Scientist: The target is 2-C-methyl-D-erythritol 4-phosphate cytidylyltransferase from Actinomycetota: MAGVIVGERRHPSTGRTRDGAAACHGPVRSSFVAAALGPTWAVVVAAGQGSRFGGAKQYAPLAGRRVLDWSIDAARTAAAGVVLVVPARRVGTAEPAADVVVAGGATRSASVRAGLACVPDDAGVVVVHDAARPLASAGLFGRVVDAVRAGADAAVPGVPVVDTIRRRDGRPVERDQLVAVQTPQAFRAAALRGAHVGQPEATDDATLVEAAGGRVVVVPGDPCNRKITDPADLLLAERLLSEGR

The starting binder is a nanobody: QVQLQESGGGLVQPGGSLRLSCAASGLTSKDYAMGWFRQAPGKEREFVAMIYNGFPYTDYADSVKGRFTISRDNGKNTVYLQMDSLKPEDTAVYYCAAANQYRYEKGSASLIDSWGQGTQVTVSS

Computed backbone of the complex, before any changes:
Amino acid sequence: MAGVIVGERRHPSTGRTRDGAAACHGPVRSSFVAAALGPTWAVVVAAGQGSRFGGAKQYAPLAGRRVLDWSIDAARTAAAGVVLVVPARRVGTAEPAADVVVAGGATRSASVRAGLACVPDDAGVVVVHDAARPLASAGLFGRVVDAVRAGADAAVPGVPVVDTIRRRDGRPVERDQLVAVQTPQAFRAAALRGAHVGQPEATDDATLVEAAGGRVVVVPGDPCNRKITDPADLLLAERLLSEGR
Amino acid sequence: QVQLQESGGGLVQPGGSLRLSCAASGLTSKDYAMGWFRQAPGKEREFVAMIYNGFPYTDYADSVKGRFTISRDNGKNTVYLQMDSLKPEDTAVYYCAAANQYRYEKGSASLIDSWGQGTQVTVSS
Repeated sequence: MAGVIVGERRHPSTGRTRDGAAACHGPVRSSFVAAALGPTWAVVVAAGQGSRFGGAKQYAPLAGRRVLDWSIDAARTAAAGVVLVVPARRVGTAEPAADVVVAGGATRSASVRAGLACVPDDAGVVVVHDAARPLASAGLFGRVVDAVRAGADAAVPGVPVVDTIRRRDGRPVERDQLVAVQTPQAFRAAALRGAHVGQPEATDDATLVEAAGGRVVVVPGDPCNRKITDPADLLLAERLLSEGR
Repeated sequence: QVQLQESGGGLVQPGGSLRLSCAASGLTSKDYAMGWFRQAPGKEREFVAMIYNGFPYTDYADSVKGRFTISRDNGKNTVYLQMDSLKPEDTAVYYCAAANQYRYEKGSASLIDSWGQGTQVTVSS
């Protein structure tokens, strides 16, 4: 099995995508599979529209670069290739840090599916990452990839829940057994593709994989790996980057 | 702070087993990963295994995967390394290590906050 790529030949490059009008544009990547799984590809989701004022957060400046630039760089440390999923109006914009740029869909799950369609068939591991999490470290990307390569169908970072959590009916939930999940999340490529059959919707892809019978592992996350949701988050991220430099 | 005390090293024949223990004191938070590195004479200190507090996830070096098992004692800050199917190349000083589990990167000795004094493991016929 090792070194065999079923039905494919090595491509140094390809201008021949299977549907070059609306599809992924990028070379077919080939790499050796030293074990059961092929190379890692990342899908960086930057397709959020939001309100006019608040919906551009992944493009906001952070320490002299765009928020999404930090996320792409981190993903690149663990991935042989990066698919960037952008709002439709941004598809024509040059993104030299990504291998493939594709338009997202109406929902997060649809945007992930759009990115997955551009991941080569020989990829063994897919990492899905929210572009609005610019502080995710190379180590965290490596951790989730390693867990999948060790046999999990999905690996998600978790951090402790610090607030008291109650059900809507007022009954308490024991937070000691809970984690707040983050991205990057890593997946066995076949499990992720299978979980998206029928175009289901969820807030994260690990939920879809678990619903399809896959094994999900929670790994230690990073409390500093915050999602940028408002301007105060940018100020905090600026501070954390300057203290960590 | 954190003080780490190893025990359980010794001499064993190839194919044998040893169990190392590391007791930690002075931990000020629940956010510590604990684990093991080893150093053979004239070699750099290398990663062996890491266990994380509150997560079922464990890390192993490829050279020990399937032979070594890291575990933690509930209610005590003691970490164990069960070493089975030992080989001569496992001969080294084994160091207990502790790091902030949210900042630690697999294999990085430079991110370790605290080291034990080491215990010798010798595998020879």

Where is the site?

Colleague: On the target, it spans a helical stretch from G139 to A147, strand residues G158 and V217 to P220, and loops that include P160, D176 and G221 to P223. Numbering is sequential along each chain, not by an antibody scheme. Every structure and outcome here is computed, and none is measured.

Scientist: What does D59E do in the binder's CDR2?

Colleague: The starting design has no reliable placement, so D59 has no contacts to describe. The mutant ranks better and becomes the baseline. E59 forms a salt bridge with target R143, probably because the extra methylene brings its carboxylate within reach.

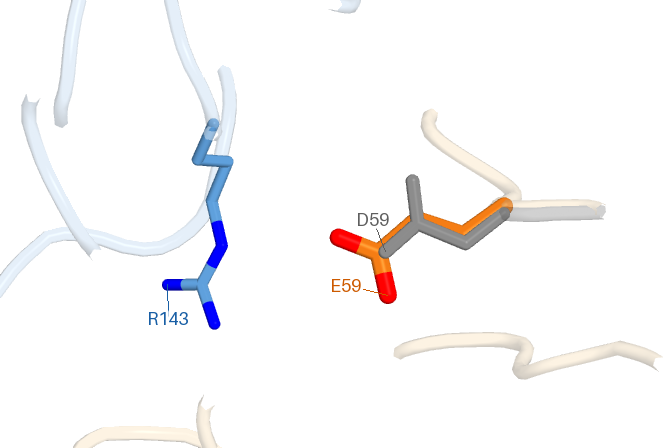
D59E and target R143, with the old side chain gray, the new one orange and target residues blue. Throughout, dashed lines are the polar contacts of just the one model drawn; the discussion ignores those that don't recur across predictions.

Scientist: And E105W, in CDR3?

Colleague: E105 rests against target G139. The mutation is predicted to impair binding and is dropped. The binder no longer has a dependable pose, so contacts cannot tell us why.

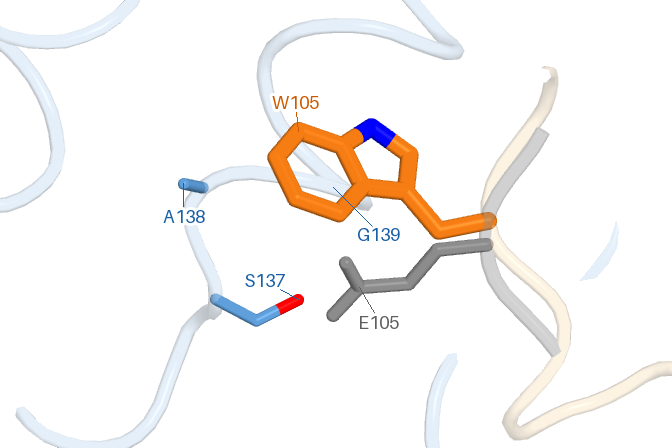
E105W beside target S137, A138 and G139.

Scientist: What about P56D in CDR2?

Colleague: P56 only grazes target V217 and V218. Predicted affinity rises sharply, and P56D joins the baseline. D56 brushes the same valines and target R215, while binder F55 loses contact with target G158. Such small changes hardly explain the gain. Removing proline may relax the loop, or the acid may suit the nearby arginine.

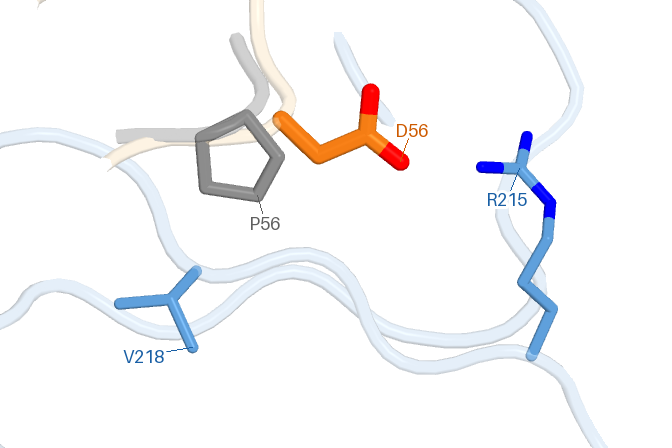
P56D with target R215 and V218.

Scientist: How does Y102H fare in CDR3?

Colleague: Y102 lies against target prolines P160, P220 and P223. The mutant ranks far worse. H102 keeps P160 and P223 and hydrogen-bonds to the backbone of target G221, but loses P220. Aromatic rings stack well on proline, and the new bond apparently cannot make up for a smaller ring.

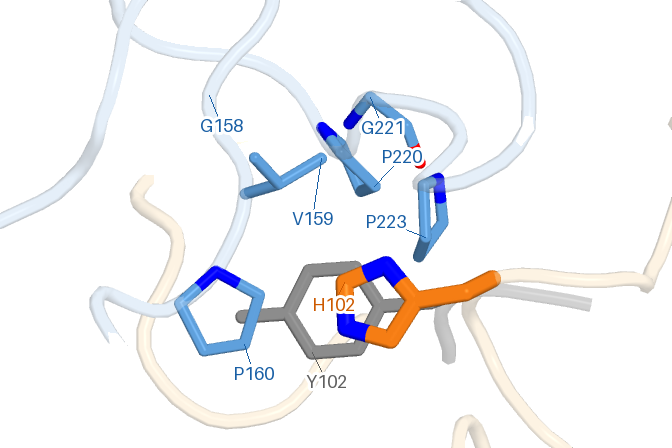
Y102H among target P160, P220, G221 and P223.

Scientist: Suppose CDR2 takes Y52D and Y57L together.

Colleague: Y52 hydrogen-bonds to target R143 and leans on P220, while Y57 covers target R143, A147, V219 and P220. The pair underperforms badly in silico, and its placement is uncertain. Losing both rings probably strips away much of the packing, though this mutant cannot separate their effects.

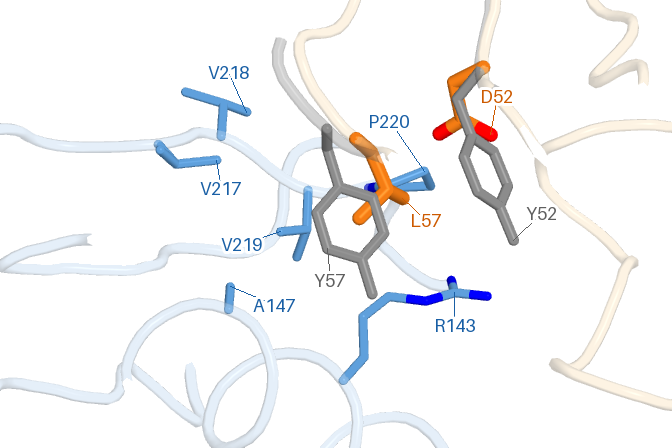
Y52D and Y57L laid onto the baseline pose, with target R143, A147, V219 and P220.

Scientist: What happens with Y102Q?

Colleague: This replaces the tyrosine on the target's proline cluster, and predicted affinity falls steeply. Q102 reaches only target P223. A flexible, polar amide seems a poor substitute for a broad ring.

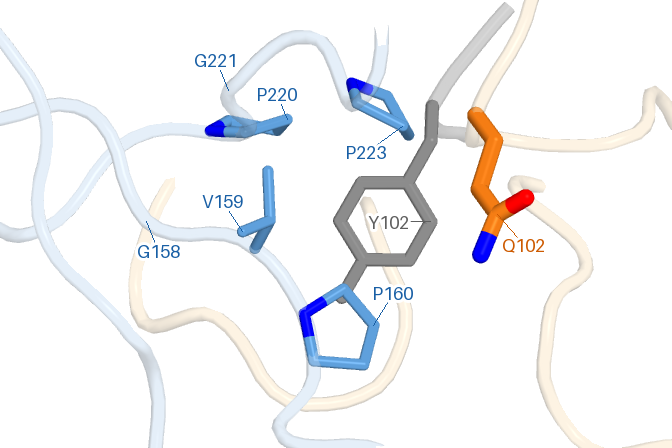
Y102Q with target P160, P220 and P223.

Scientist: And Y52W combined with Y57R?

Colleague: Both tyrosines touch target R143 and P220, with Y57 extending to A147 and V219. The mutant ranks far worse and finds no convincing pose. Tryptophan may be too bulky, or the new arginine may repel target R143, but neither cause is isolated.

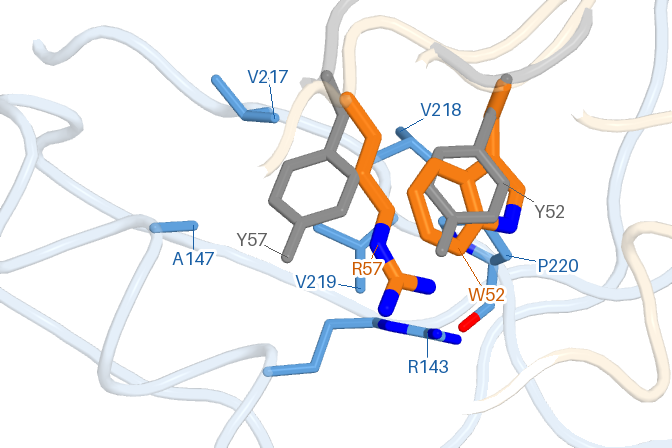
Y52W and Y57R superimposed on the baseline pose, near target R143, A147, V219 and P220.

Scientist: What of F55N in CDR2 with Y104T in CDR3?

Colleague: F55 lies along target V218, V219 and P220, and Y104 just skims target R143. Together the mutations are predicted to impair binding severely. N55 hydrogen-bonds to the target's V218 backbone and T104 to its R143, while binder Y57 loses target A147. The added hydrogen bonds seem not to repay the lost nonpolar packing.

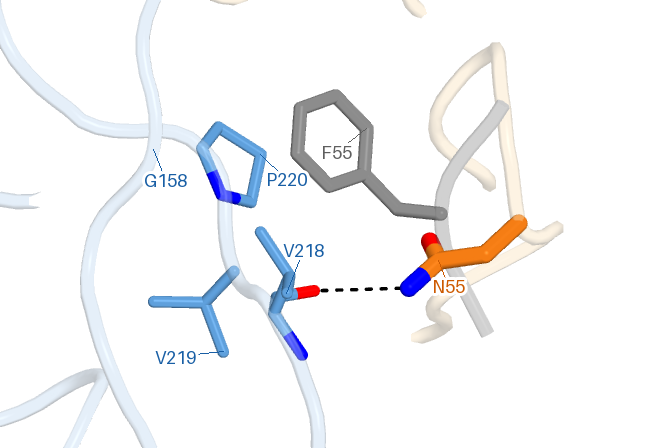
F55N beside target G158, V218, V219 and P220.

Scientist: How about F55I with K106D?

Colleague: F55 covers that same target strand, and K106 in CDR3 forms a salt bridge with target D146. Predicted affinity falls a long way, leaving no trustworthy pose. An acid facing D146 would be expected to repel it, and branched isoleucine may fit less well than a flat ring. Either could be responsible.

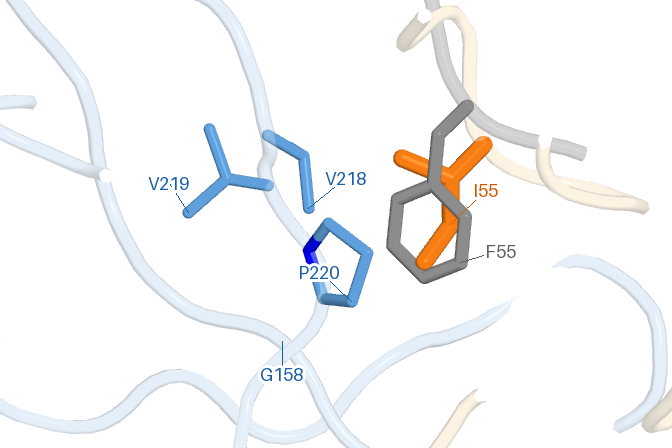
F55I with target G158, V218, V219 and P220.

Scientist: What do Y57V and Y104Q do together?

Colleague: Y57 spans the target's helix and strand, whereas Y104 has only a glancing contact with target R143. This mutant underperforms in silico. V57 retains only target V219, and Q104 settles against target D222. Valine is probably too short to cross the gap, although the result belongs to both mutations.

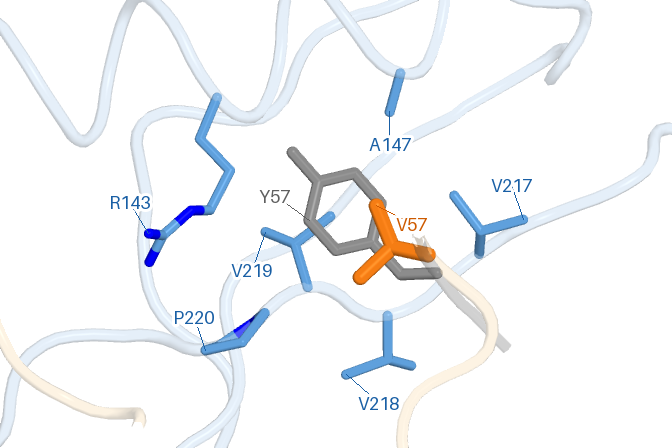
Y57V with target R143, A147, V219 and P220.

Scientist: And Y52I by itself?

Colleague: Y52 supplies a hydrogen bond to target R143 and contact with target P220. The mutant ranks far worse and cannot be placed reliably. This isolates position 52 and suggests that hydrophobic bulk alone does not replace the ring and its hydroxyl.

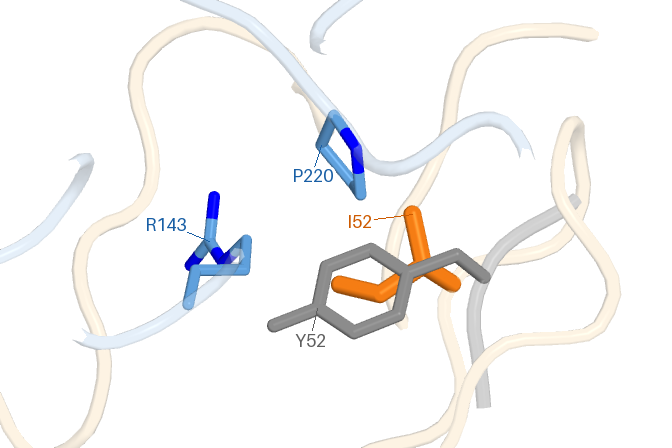
Y52I near target R143 and P220.

Scientist: What if Y52L comes with F55Y?

Colleague: Both original rings meet target P220, with Y52 also engaging the target's R143 and F55 its V218 and V219. The combination is predicted to impair binding greatly, and no clear pose emerges. Given Y52I, leucine at 52 could be enough to explain this, so the effect of F55Y remains unknown.

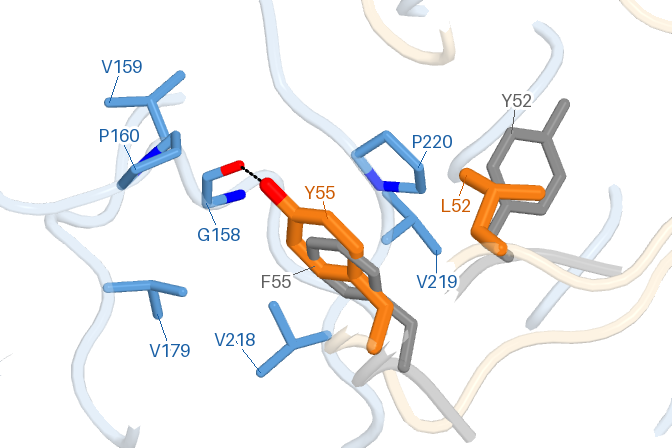
Y52L and F55Y with target P160, V218, V219 and P220.

Scientist: How does Y102T compare with the baseline?

Colleague: It removes the ring lying on target P160, P220 and P223, and it underperforms heavily in silico. T102 holds only P223, and binder Y57 loses target A147. Histidine, glutamine and threonine all give up target P220, which suggests that covering the whole cluster matters.

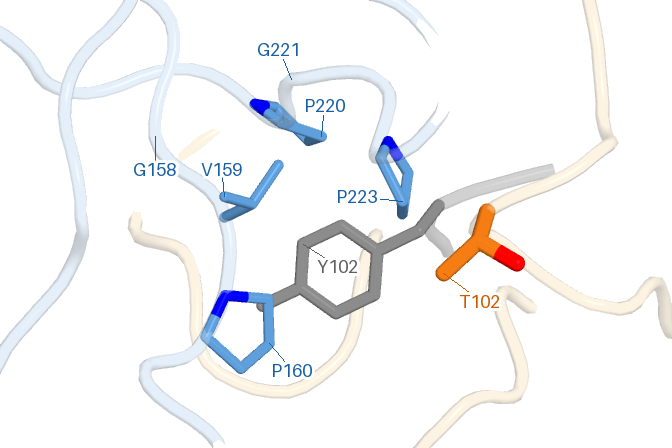
Y102T among target P160, P220 and P223.

Scientist: And F55H alone?

Colleague: F55 sits on target V218 to P220. With histidine there, predicted affinity falls sharply and the pose becomes uncertain. A smaller, more polar ring probably suits this nonpolar patch poorly.

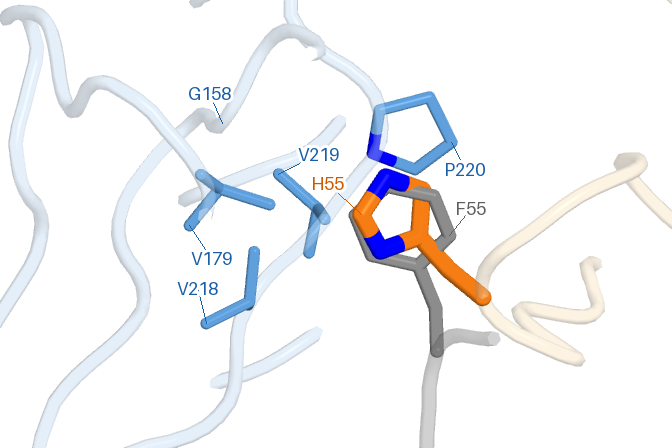
F55H with target G158, V179, V218, V219 and P220.

Scientist: What about E105W together with L111D in CDR3?

Colleague: In the current baseline, neither E105 nor L111 touches the target consistently. The mutant outperforms it in silico, and both mutations are carried forward. W105 nestles against target G139, L140, R143 and D222, while D111 still makes no lasting contact.

The indole's broad packing is a plausible reason. However, E105W alone ranks worse on the earlier baseline, which lacks P56D. The difference could come from P56D, L111D or both, so tryptophan cannot take sole credit.

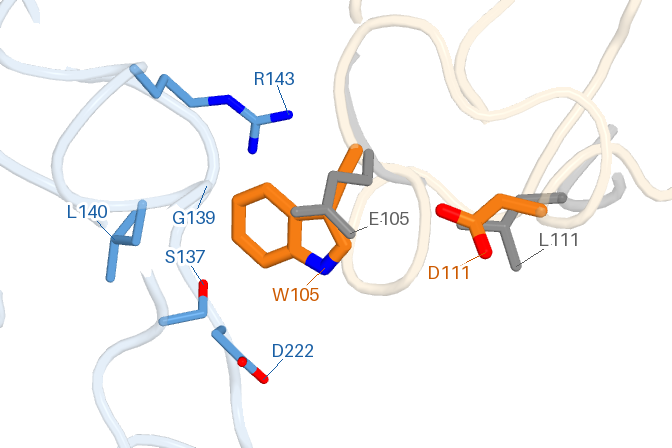
E105W and L111D with target S137, G139, L140, R143 and D222.

Scientist: What does D56Y do on that baseline?

Colleague: D56 lightly brushes target V217 and V218. The mutant ranks worse, so aspartate stays. Y56 makes only faint contact with V217. The ring gains no real packing, but the contacts otherwise say little about the preference.

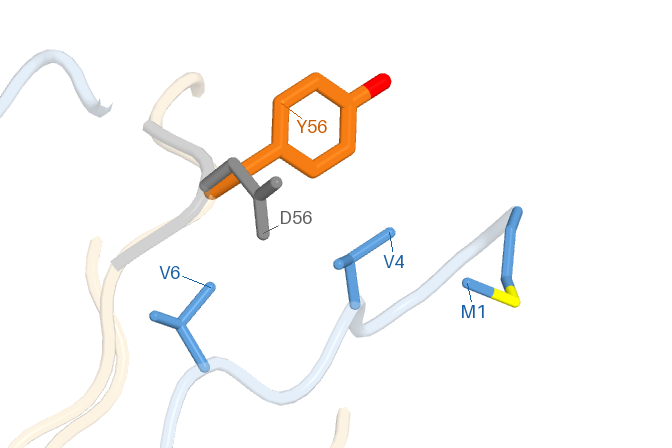
D56Y, with the previous binder laid onto the new pose and target M1, V4 and V6 drawn.

Scientist: And Y57L on its own?

Colleague: Y57 contacts R143 and A147 on the target's helix, and V219 and P220 on its strand. The mutation is predicted to impair binding severely and is not kept. L57 holds the strand but loses the helix. Valine here also loses the helix, suggesting that tyrosine's reach is what links the two surfaces.

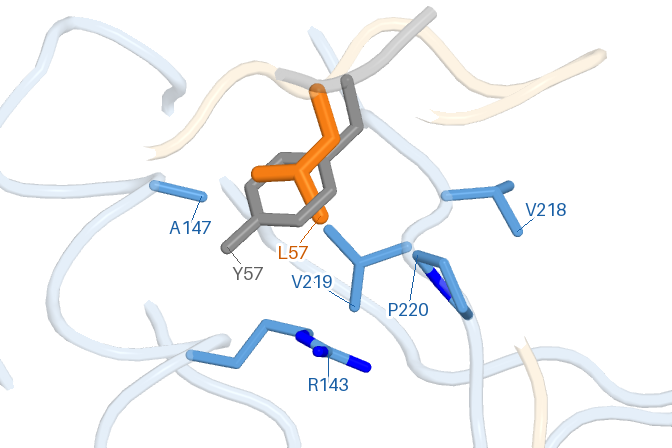
Y57L with target R143, A147, V218, V219 and P220.

Scientist: Which design is best overall?

Colleague: The one carrying P56D, D59E, E105W and L111D: QVQLQESGGGLVQPGGSLRLSCAASGLTSKDYAMGWFRQAPGKEREFVAMIYNGFDYTEYADSVKGRFTISRDNGKNTVYLQMDSLKPEDTAVYYCAAANQYRYWKGSASDIDSWGQGTQVTVSS

It ranks far better than the start and has a confidently predicted interface, though whether it really binds is unknown.

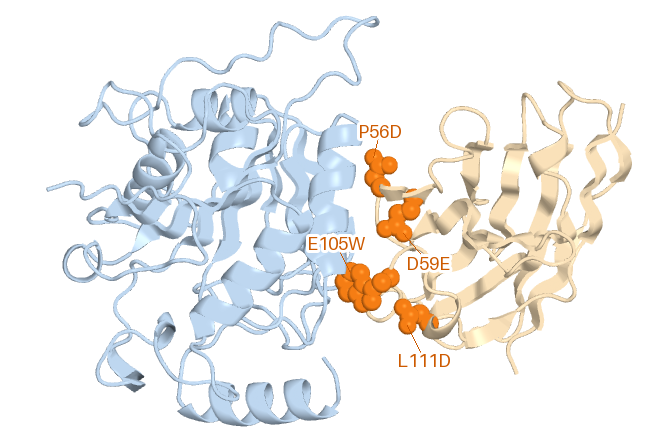
The whole final complex, with the target pale blue, the binder pale orange and side chains that differ from the start as orange spheres.

Scientist: So what does this target want from a binder?

Colleague: The predictions favor aromatic rings over its valines and prolines. On the binder, that means phenylalanine at 55 along the strand, tyrosine at 57 between strand and helix, tyrosine at 52 joining target R143 and P220, and tyrosine at 102 across the proline cluster.

Around those rings, they favor complementary charges: binder E59 with target R143, binder K106 with target D146, and binder K30 in CDR1 with target D176. Of these, only position 59 is tested alone. Binder Y104 adds a backbone hydrogen bond to target R143. Aspartate is preferred to proline or tyrosine at binder position 56, and W105 is favored in the company of D56 and D111.

The predictions argue against exchanging the core rings for smaller aliphatic or polar side chains, even when that brings a new hydrogen bond. More tentatively, since the evidence comes from paired mutations, they argue against placing a positive charge beside target R143 or a negative one opposite target D146.